# Side-chain changes in a minibinder against an Imm1 family immunity protein

The target is an Imm1 family immunity protein from Actinosynnema.

Target sequence: MNTTTGQSVASVVSALLDNRWRHARTQEEVEALVDDLVRASLPHWGTQLYLADQPVDRYSDPSTRLVVSVDPDQGAGALSYHDYRPDGGAWDSLAATTSPGAPALVYDPHGGSRYRPSSTLPLAQVEQAVREFLTDGERPSCLSWQDAEVV

Starting binder sequence: LSEESEKELESLRRKEEKYLKRREQIIEEIKELEESGGDDEAEEARLVEELRFVGDKIFRLERKMKSIESQ

Predicted complex (target, then binder):
């Protein structure tokens, strides 16, 4: 009865990706999800990621959320982190340097809002941040962050 | 509050009102889908995704307004 000892399977990763809910519980499932997100052959705008003790669905009220956009043609992505707890906030990723031609990636595919170009990161940094979030649901410390833009 | 801040607050409140109305519409659409049996999983997922983005925008607006009011 090894599973009765309170193993780490108490956490579930939930993603809204390609207009479908996807849930990952095992390390193998998490790795597959991360791979599909950051190594996609087509752009993914505004993938929503959650970590909770139950799968997130339409009735859930998760404390934190990571939103990820990936453009494989540019080799780039951008992230937004929301913390709905009382002392929380909303932040967009902040690149160490912003090149003048950096693309403004799509934040919300439904409303068409975009990140500032200063939020655009190389995919390697996007992947690291996603992995950190999926570990503990907190704002990834591997990135710098700026206040989320009001749109 | 300065005149500049009051004008910004009014602009933010107008934006929030539009998003609040949009949120209520989406909630109603989800309810209608559930009452009809909820067979369209892709439409449900699309509605939930949009609802969460609208919620993000309301959250950002409310925090900005509180920041201005607290100065």
């Amino acid at each position: 009865m090894n599973t009765t000892t309170g193993q780490s399977v108490a956490s579930v990763v939930s993603a809204l990706l390609d207009n479908r809910w996807r849930h990952a519980r095992t390390q193998e499932e998490v790795e597959a999800l991360v791979d599909d997100l950051v190594r996609a052959s087509l752009p993914h705008w505004g993938t929503q990621l959650y970590l909770a003790d139950q799968p997130v669905d339409r009735y859930s009220d998760p404390s934190t959320r990571l939103v990820v956009s990936v453009d494989p043609d540019q080799g780039a992505g951008a992230l937004s982190y929301h913390d709905y707890r009382p002392d929380g906030g909303a932040w967009d990723s902040l690149a160490a340097t912003t090149s003048p031609g950096a693309p403004a990636l799509v934040y919300d595919p439904h409303g068409g809002s975009r990140y500032r170009p200063s939020s655009t990161l190389p995919l390697a940094q996007v992947e690291q941040a996603v992995r950190e979030f999926l570990t503990d649901g907190e704002r990834p410390s591997c990135l710098s962050w700026q206040d989320a833009e009001v749109v | 509050l300065s005149e500049e801040s009051e004008k910004e607050l009014e602009s933010l409140r107008r934006k929030e009102e539009k998003y609040l109305k949009r949120r209520e519409q989406i909630i109603e659409e989800i309810k209608e889908l559930e009452e009809s049996g909820g067979d369209d999983e892709a439409e449900e997922a699309r509605l939930v995704e949009e609802l969460r983005f609208v919620g993000d925008k309301i959250f950002r607006l409310e925090r900005k307004m509180k920041s201005i009011e607290s100065q």

All structures here are predicted, and every binding outcome is inferred from them rather than measured.

## 1. D56->Q

For D56->Q, the predicted binding verdict is strongly unfavorable. D56, on binder helix 2, forms a salt bridge with target R65, hydrogen-bonds to target Y84 and Y107, and rests against target H82. Glutamine is longer and uncharged, so the missing salt bridge is a plausible cause, but the mutant cannot be placed on the target reliably enough to confirm this. The starting design is kept.

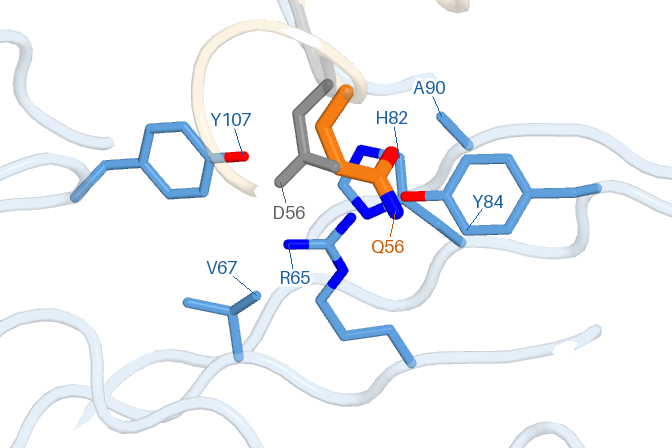
D56->Q laid onto the earlier design's pose, with the old side chain gray, the new one orange, and target residues including R65, H82, Y84 and Y107 blue. Only one of the repeated predictions is pictured each time, with dashes for its possible hydrogen bonds; the text follows the consensus of the predictions, so the two can differ.

## 2. V48->L

The V48->L mutant is predicted to lose affinity for the target. Either residue at this helix 2 position lies against target R58, but with leucine the neighboring binder E49 loses its backbone hydrogen bond to target Q48. The larger side chain may nudge the helix out of place without adding a useful contact. Valine stays.

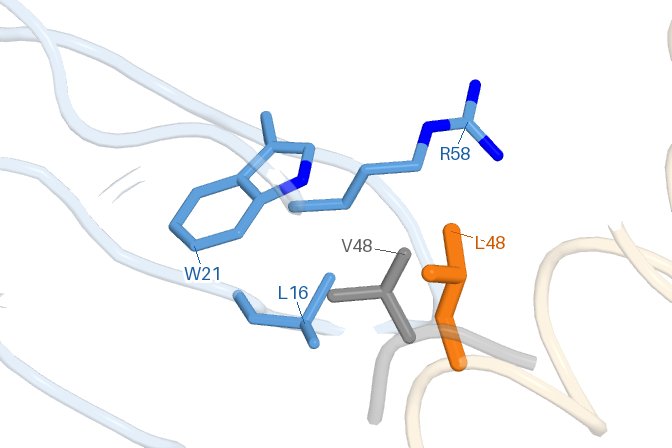
V48->L beside target L16, W21 and R58.

## 3. A42->R

The A42->R mutant's modelled grip on the target is tighter than before. Alanine, on helix 2, only grazes target N19, whereas arginine hydrogen-bonds to the backbone of target D18 and lies along target R20. The added reach appears to outweigh both the closeness of two positive charges and a lost contact between binder F59 and target H82. This mutant becomes the best design so far.

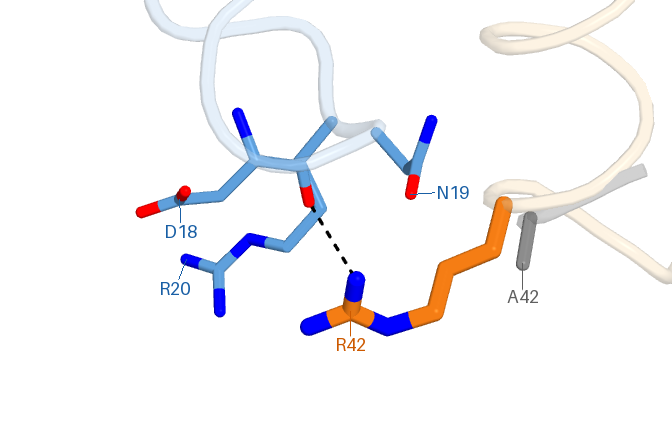
A42->R beside target D18, N19 and R20.

## 4. R52->N

With R52->N, predicted binding rises. R52, on helix 2, hydrogen-bonds to target Y50 and the backbone of target D57 and S60, but holds its positive charge close to target R65. Asparagine gives up those backbone bonds, keeps the bond to Y50, and adds hydrogen bonds to target Q48 and R65. The gain probably comes from turning a repulsive neighbor of R65 into a bonding partner.

Elsewhere, binder F59 regains its contact with target H82, and binder F53 loses one with target Q48. The best design so far now carries A42->R/R52->N.

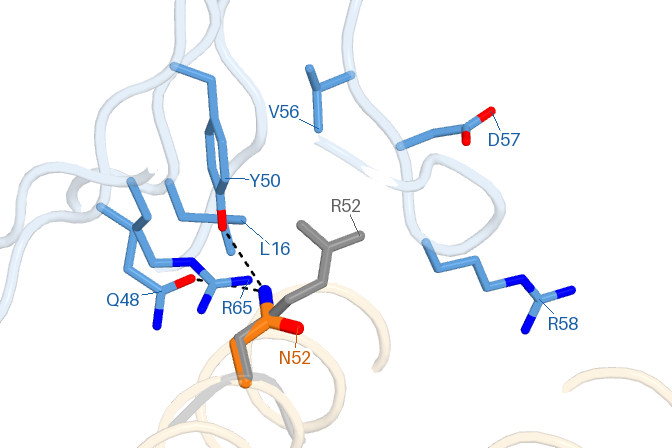
R52->N among target Q48, Y50, D57 and R65.

## 5. E49->A

For E49->A, the computed verdict is neutral. The glutamate on helix 2 touches target L16 and H110 and hydrogen-bonds to the latter. Alanine keeps only the backbone hydrogen bond to target Q48, which suggests that the side-chain contacts contribute little overall. The change is not carried forward.

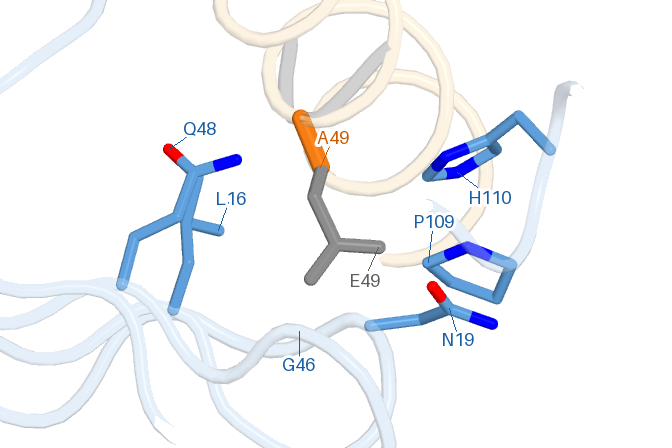
E49->A near target L16, Q48 and H110.

## 6. R60->L

The R60->L mutant is expected to lose affinity. From helix 2, R60 forms a salt bridge with target D92, hydrogen-bonds to target S80, H82, Y107 and the E149 backbone, and lies against target Y107 and A148. Leucine offers only nonpolar contact with target A90 and A148. A new hydrogen bond between binder D56 and target H82 apparently cannot replace the polar network, and arginine is retained.

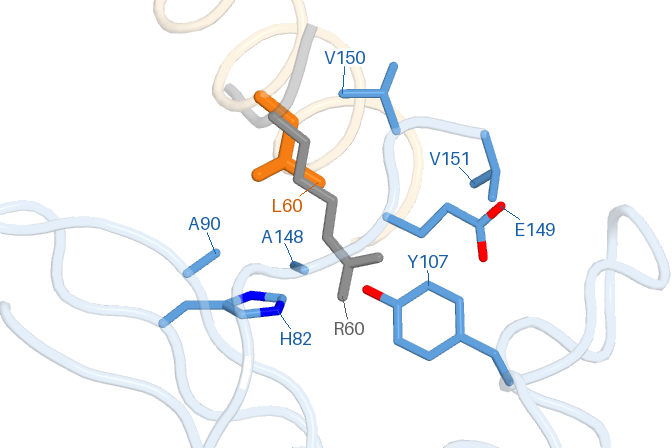
R60->L among target H82, A90, Y107, A148 and E149.

## 7. R42->L

The R42->L mutant's predicted grip is no tighter or looser than that of the best design so far. Leucine trades arginine's contacts with target D18 and R20 for one with target N19, which binder A45 no longer touches. Neither the charge nor the hydrogen bond seems essential here, provided the side chain reaches this patch. R42 stays.

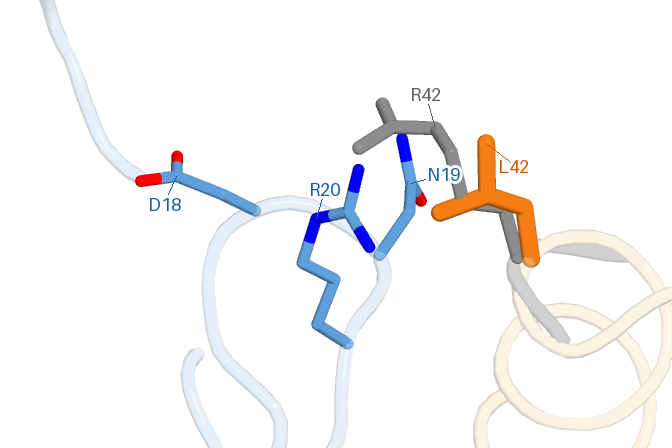
R42->L beside target D18, N19 and R20.

## 8. Y19->F

Given Y19->F, computed binding stays level. Removing the hydroxyl from this helix 1 residue removes a hydrogen bond to the backbone of target V151, while the ring still rests on that valine. The bond therefore appears dispensable, although the design keeps tyrosine.

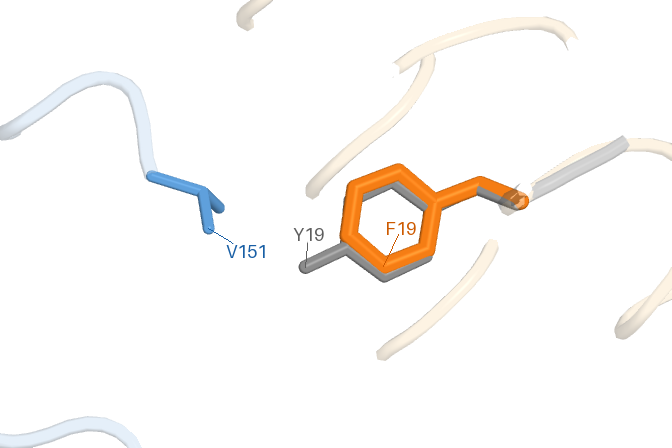
Y19->F beside target V151.

## 9. L12->R

For L12->R, the predicted verdict is neutral. Leucine, on helix 1, scarcely reaches target V150, while arginine forms a salt bridge with target E149. However, binder R60 exchanges its hydrogen bonds to target Y107 and E149 for one to the V150 backbone, and binder L61 loses contact with V150. These gains and losses may cancel, and the change is not adopted.

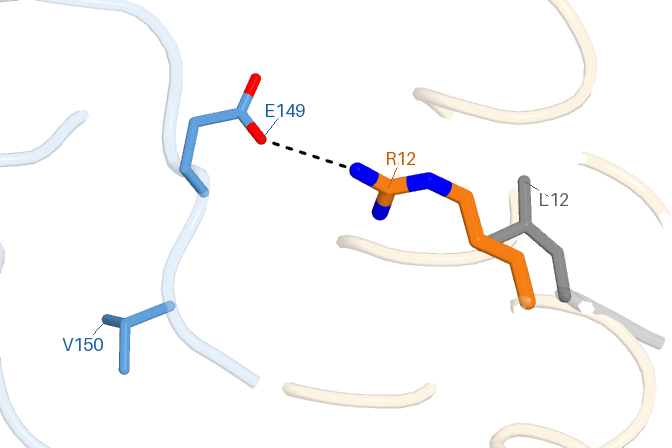
L12->R near target E149 and V150.

## 10. E49->M

The E49->M mutant is predicted to keep the affinity of the best design so far. Methionine contacts target G46 instead of L16 and H110, and binder F53 also loses touch with H110. As with alanine, the backbone hydrogen bond to target Q48 survives, supporting the view that side-chain identity matters little here. E49 is retained.

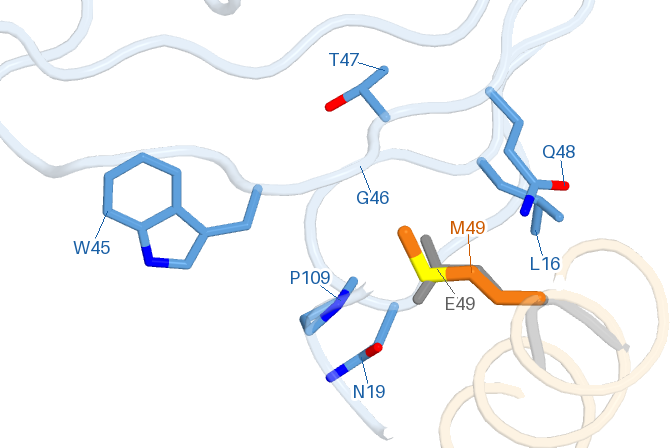
E49->M near target L16, G46 and Q48.

## 11. K57->I

The K57->I mutant's modelled grip is looser than before. Lysine, on helix 2, forms a salt bridge with target D108 and a hydrogen bond with target S113. Isoleucine still touches target D108 and V151 but can make neither polar interaction, which likely explains the decline. Contacts also shift elsewhere: binder E49 lets go of target H110, for example, and binder Y19 moves its hydrogen bond from V151 to D108. Lysine stays.

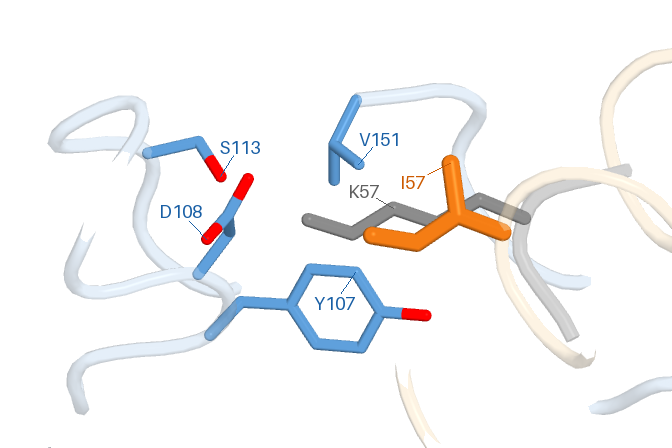
K57->I among target Y107, D108, S113 and V151.

## 12. R60->A

With R60->A, predicted binding drops sharply. Alanine makes no lasting contact with the target, so the whole arginine network disappears, and binder K57 also loses its hydrogen bond to target S113. The penalty is larger than with leucine, perhaps because leucine preserves some nonpolar contact. The change is discarded.

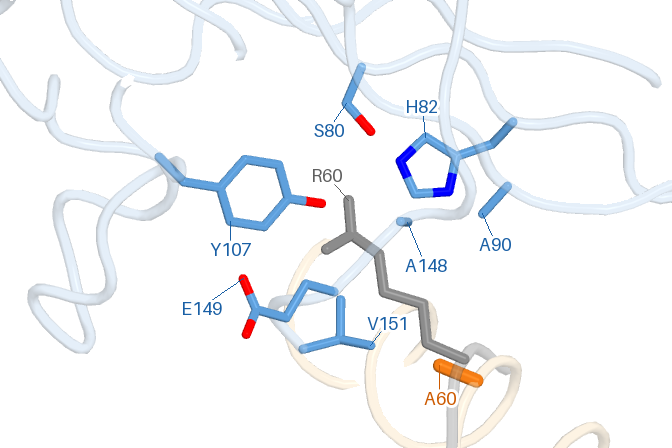
R60->A among target S80, H82, Y107, A148 and E149.

## 13. R63->Y

For R63->Y, the computed verdict is unfavorable. Arginine, late in helix 2, hydrogen-bonds to the backbone of target G88 and lies over target G89. Tyrosine keeps only the G89 contact, and farther away binder E49 and F53 lose their packing against target H110. A glycine-rich loop offers mainly backbone groups, which a flexible hydrogen-bond donor may reach more easily than a rigid ring. R63 is kept.

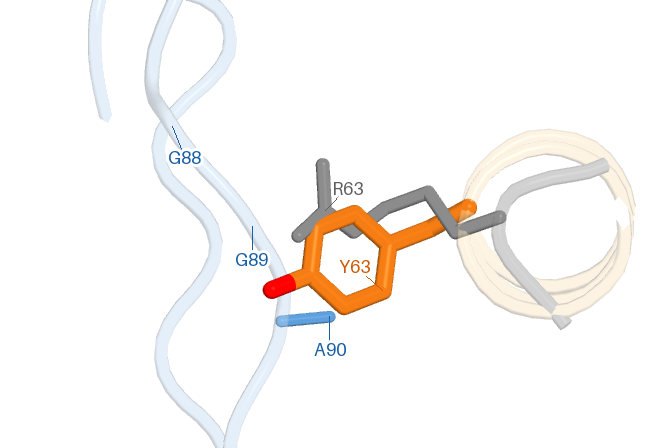
R63->Y beside target G88, G89 and A90.

## 14. R42->Y

The R42->Y mutant is expected to match the best design so far in affinity. Tyrosine lies against target N19 and R20, giving up the hydrogen bond to target D18 but also removing the like charge near R20. Three quite different side chains now perform alike here, suggesting that their advantage over alanine is reach. Arginine remains.

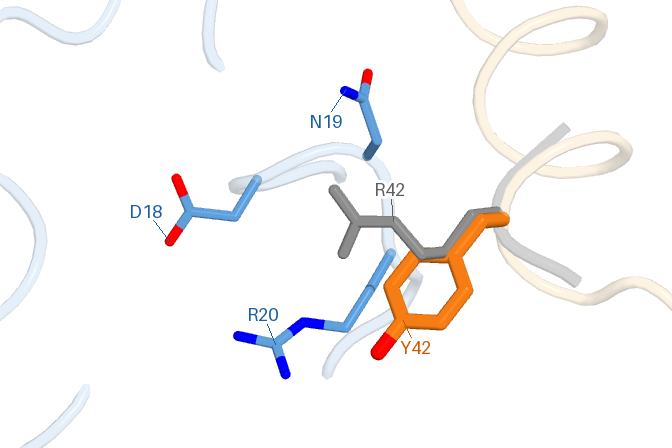
R42->Y beside target D18, N19 and R20.

## 15. L12->I

The L12->I mutant's predicted grip is about the same as before. Leucine's marginal contact with target V150 is gone, and isoleucine finds no stable partner. Binder R60 rearranges its hydrogen bonds as it does with L12->R, and binder L61 shifts from target V150 to V151. Position 12 appears peripheral, and leucine stays.

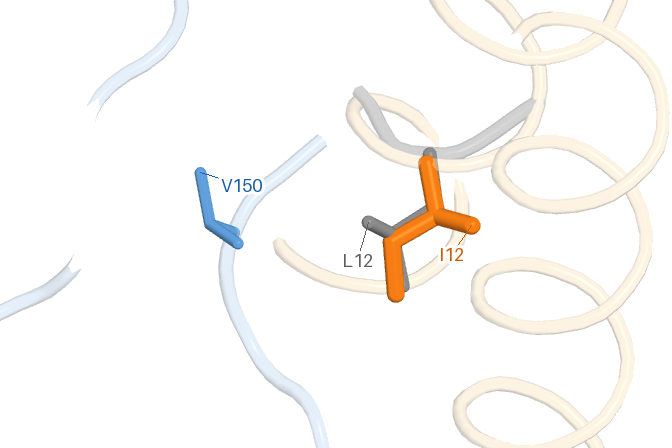
L12->I near target V150.

## 16. R60->Q

Given R60->Q, computed binding falls steeply. Although polar, glutamine reproduces neither arginine's hydrogen bonds nor its salt bridge, and touches only target A90. Binder F59 also loses contact with target H82 and A90. Glutamine seems to lack both the reach and charge of arginine and the partial compensation that leucine finds against target A148. R60 is retained.

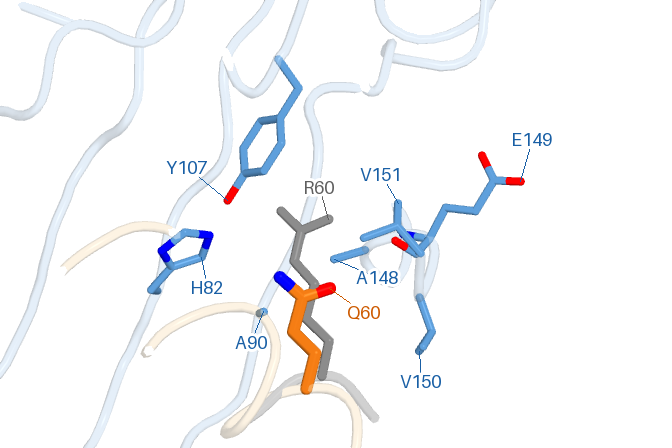
R60->Q among target H82, A90, Y107 and A148.

## 17. E34->D

For E34->D, the predicted verdict is neutral. Both acids form a salt bridge from helix 1 to target R58, so this pairing appears to tolerate a shorter side chain. The design keeps glutamate.

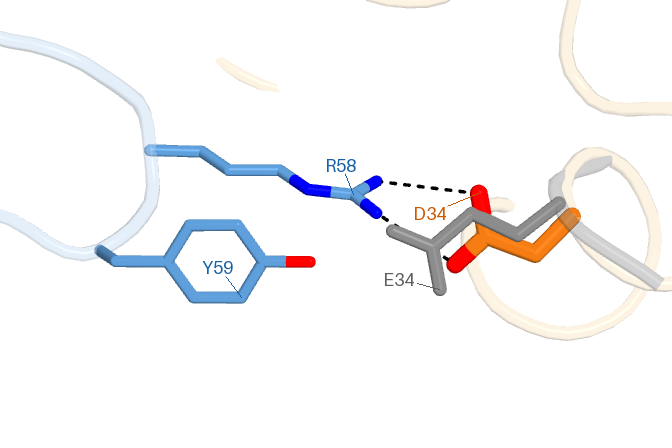
E34->D beside target R58 and Y59.

## 18. E50->Q

The E50->Q mutant is predicted to retain about the same affinity. Glutamate and glutamine are similar in shape, and either rests against target H110 from helix 2, so the charge seems unnecessary for this contact. The change is not carried forward.

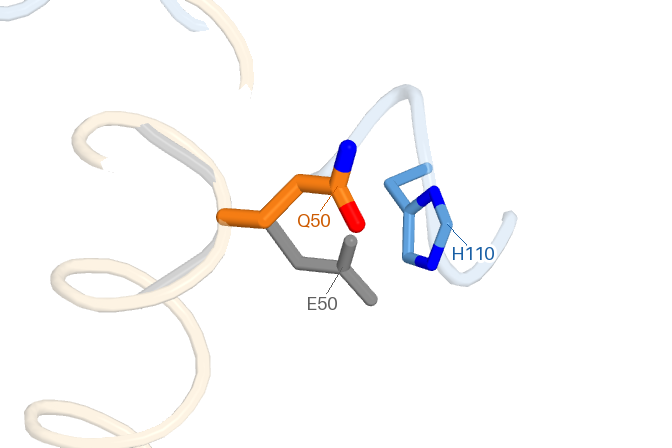
E50->Q beside target H110.

## The final design and what the predictions favor

The best design overall carries A42->R/R52->N. It is predicted to bind far better than the starting design, and its interface is modelled with confidence.

Final binder sequence: LSEESEKELESLRRKEEKYLKRREQIIEEIKELEESGGDDEREEARLVEELNFVGDKIFRLERKMKSIESQ

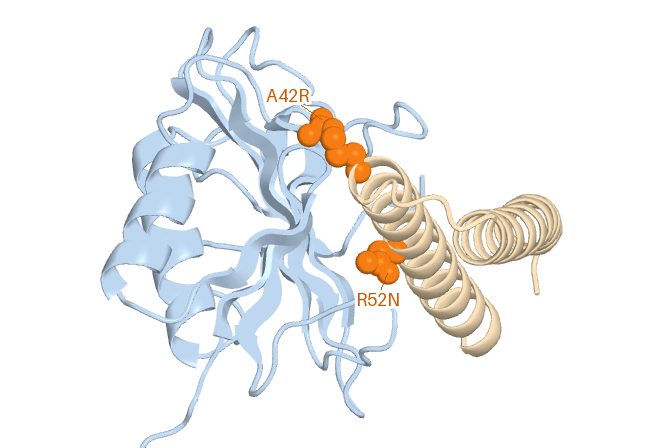
The final complex, with the target pale blue, the binder pale orange, and the side chains introduced by A42->R/R52->N as orange spheres.

The predictions favor a binder whose helix 2 complements the target's charges and polar groups. Binder D56 pairs with target R65, binder K57 with target D108, and binder R60 with target D92 and the surrounding hydrogen-bond partners, while binder R63 reaches the backbone of target G88. Position 52 does better with a short, neutral hydrogen-bonding residue than with a positive charge beside target R65. Position 42 favors a side chain long enough to reach target residues 18 to 20, whether arginine, leucine or tyrosine. The binder's aromatic F53 and F59 make broad contacts, but no mutant tests their importance.

Binder positions 12, 19, 34, 49 and 50 tolerate the changes tried, with no predicted gain. The predictions argue against enlarging V48 to leucine, replacing K57 with isoleucine or R63 with tyrosine, and above all exchanging D56 for glutamine or giving up the arginine at position 60.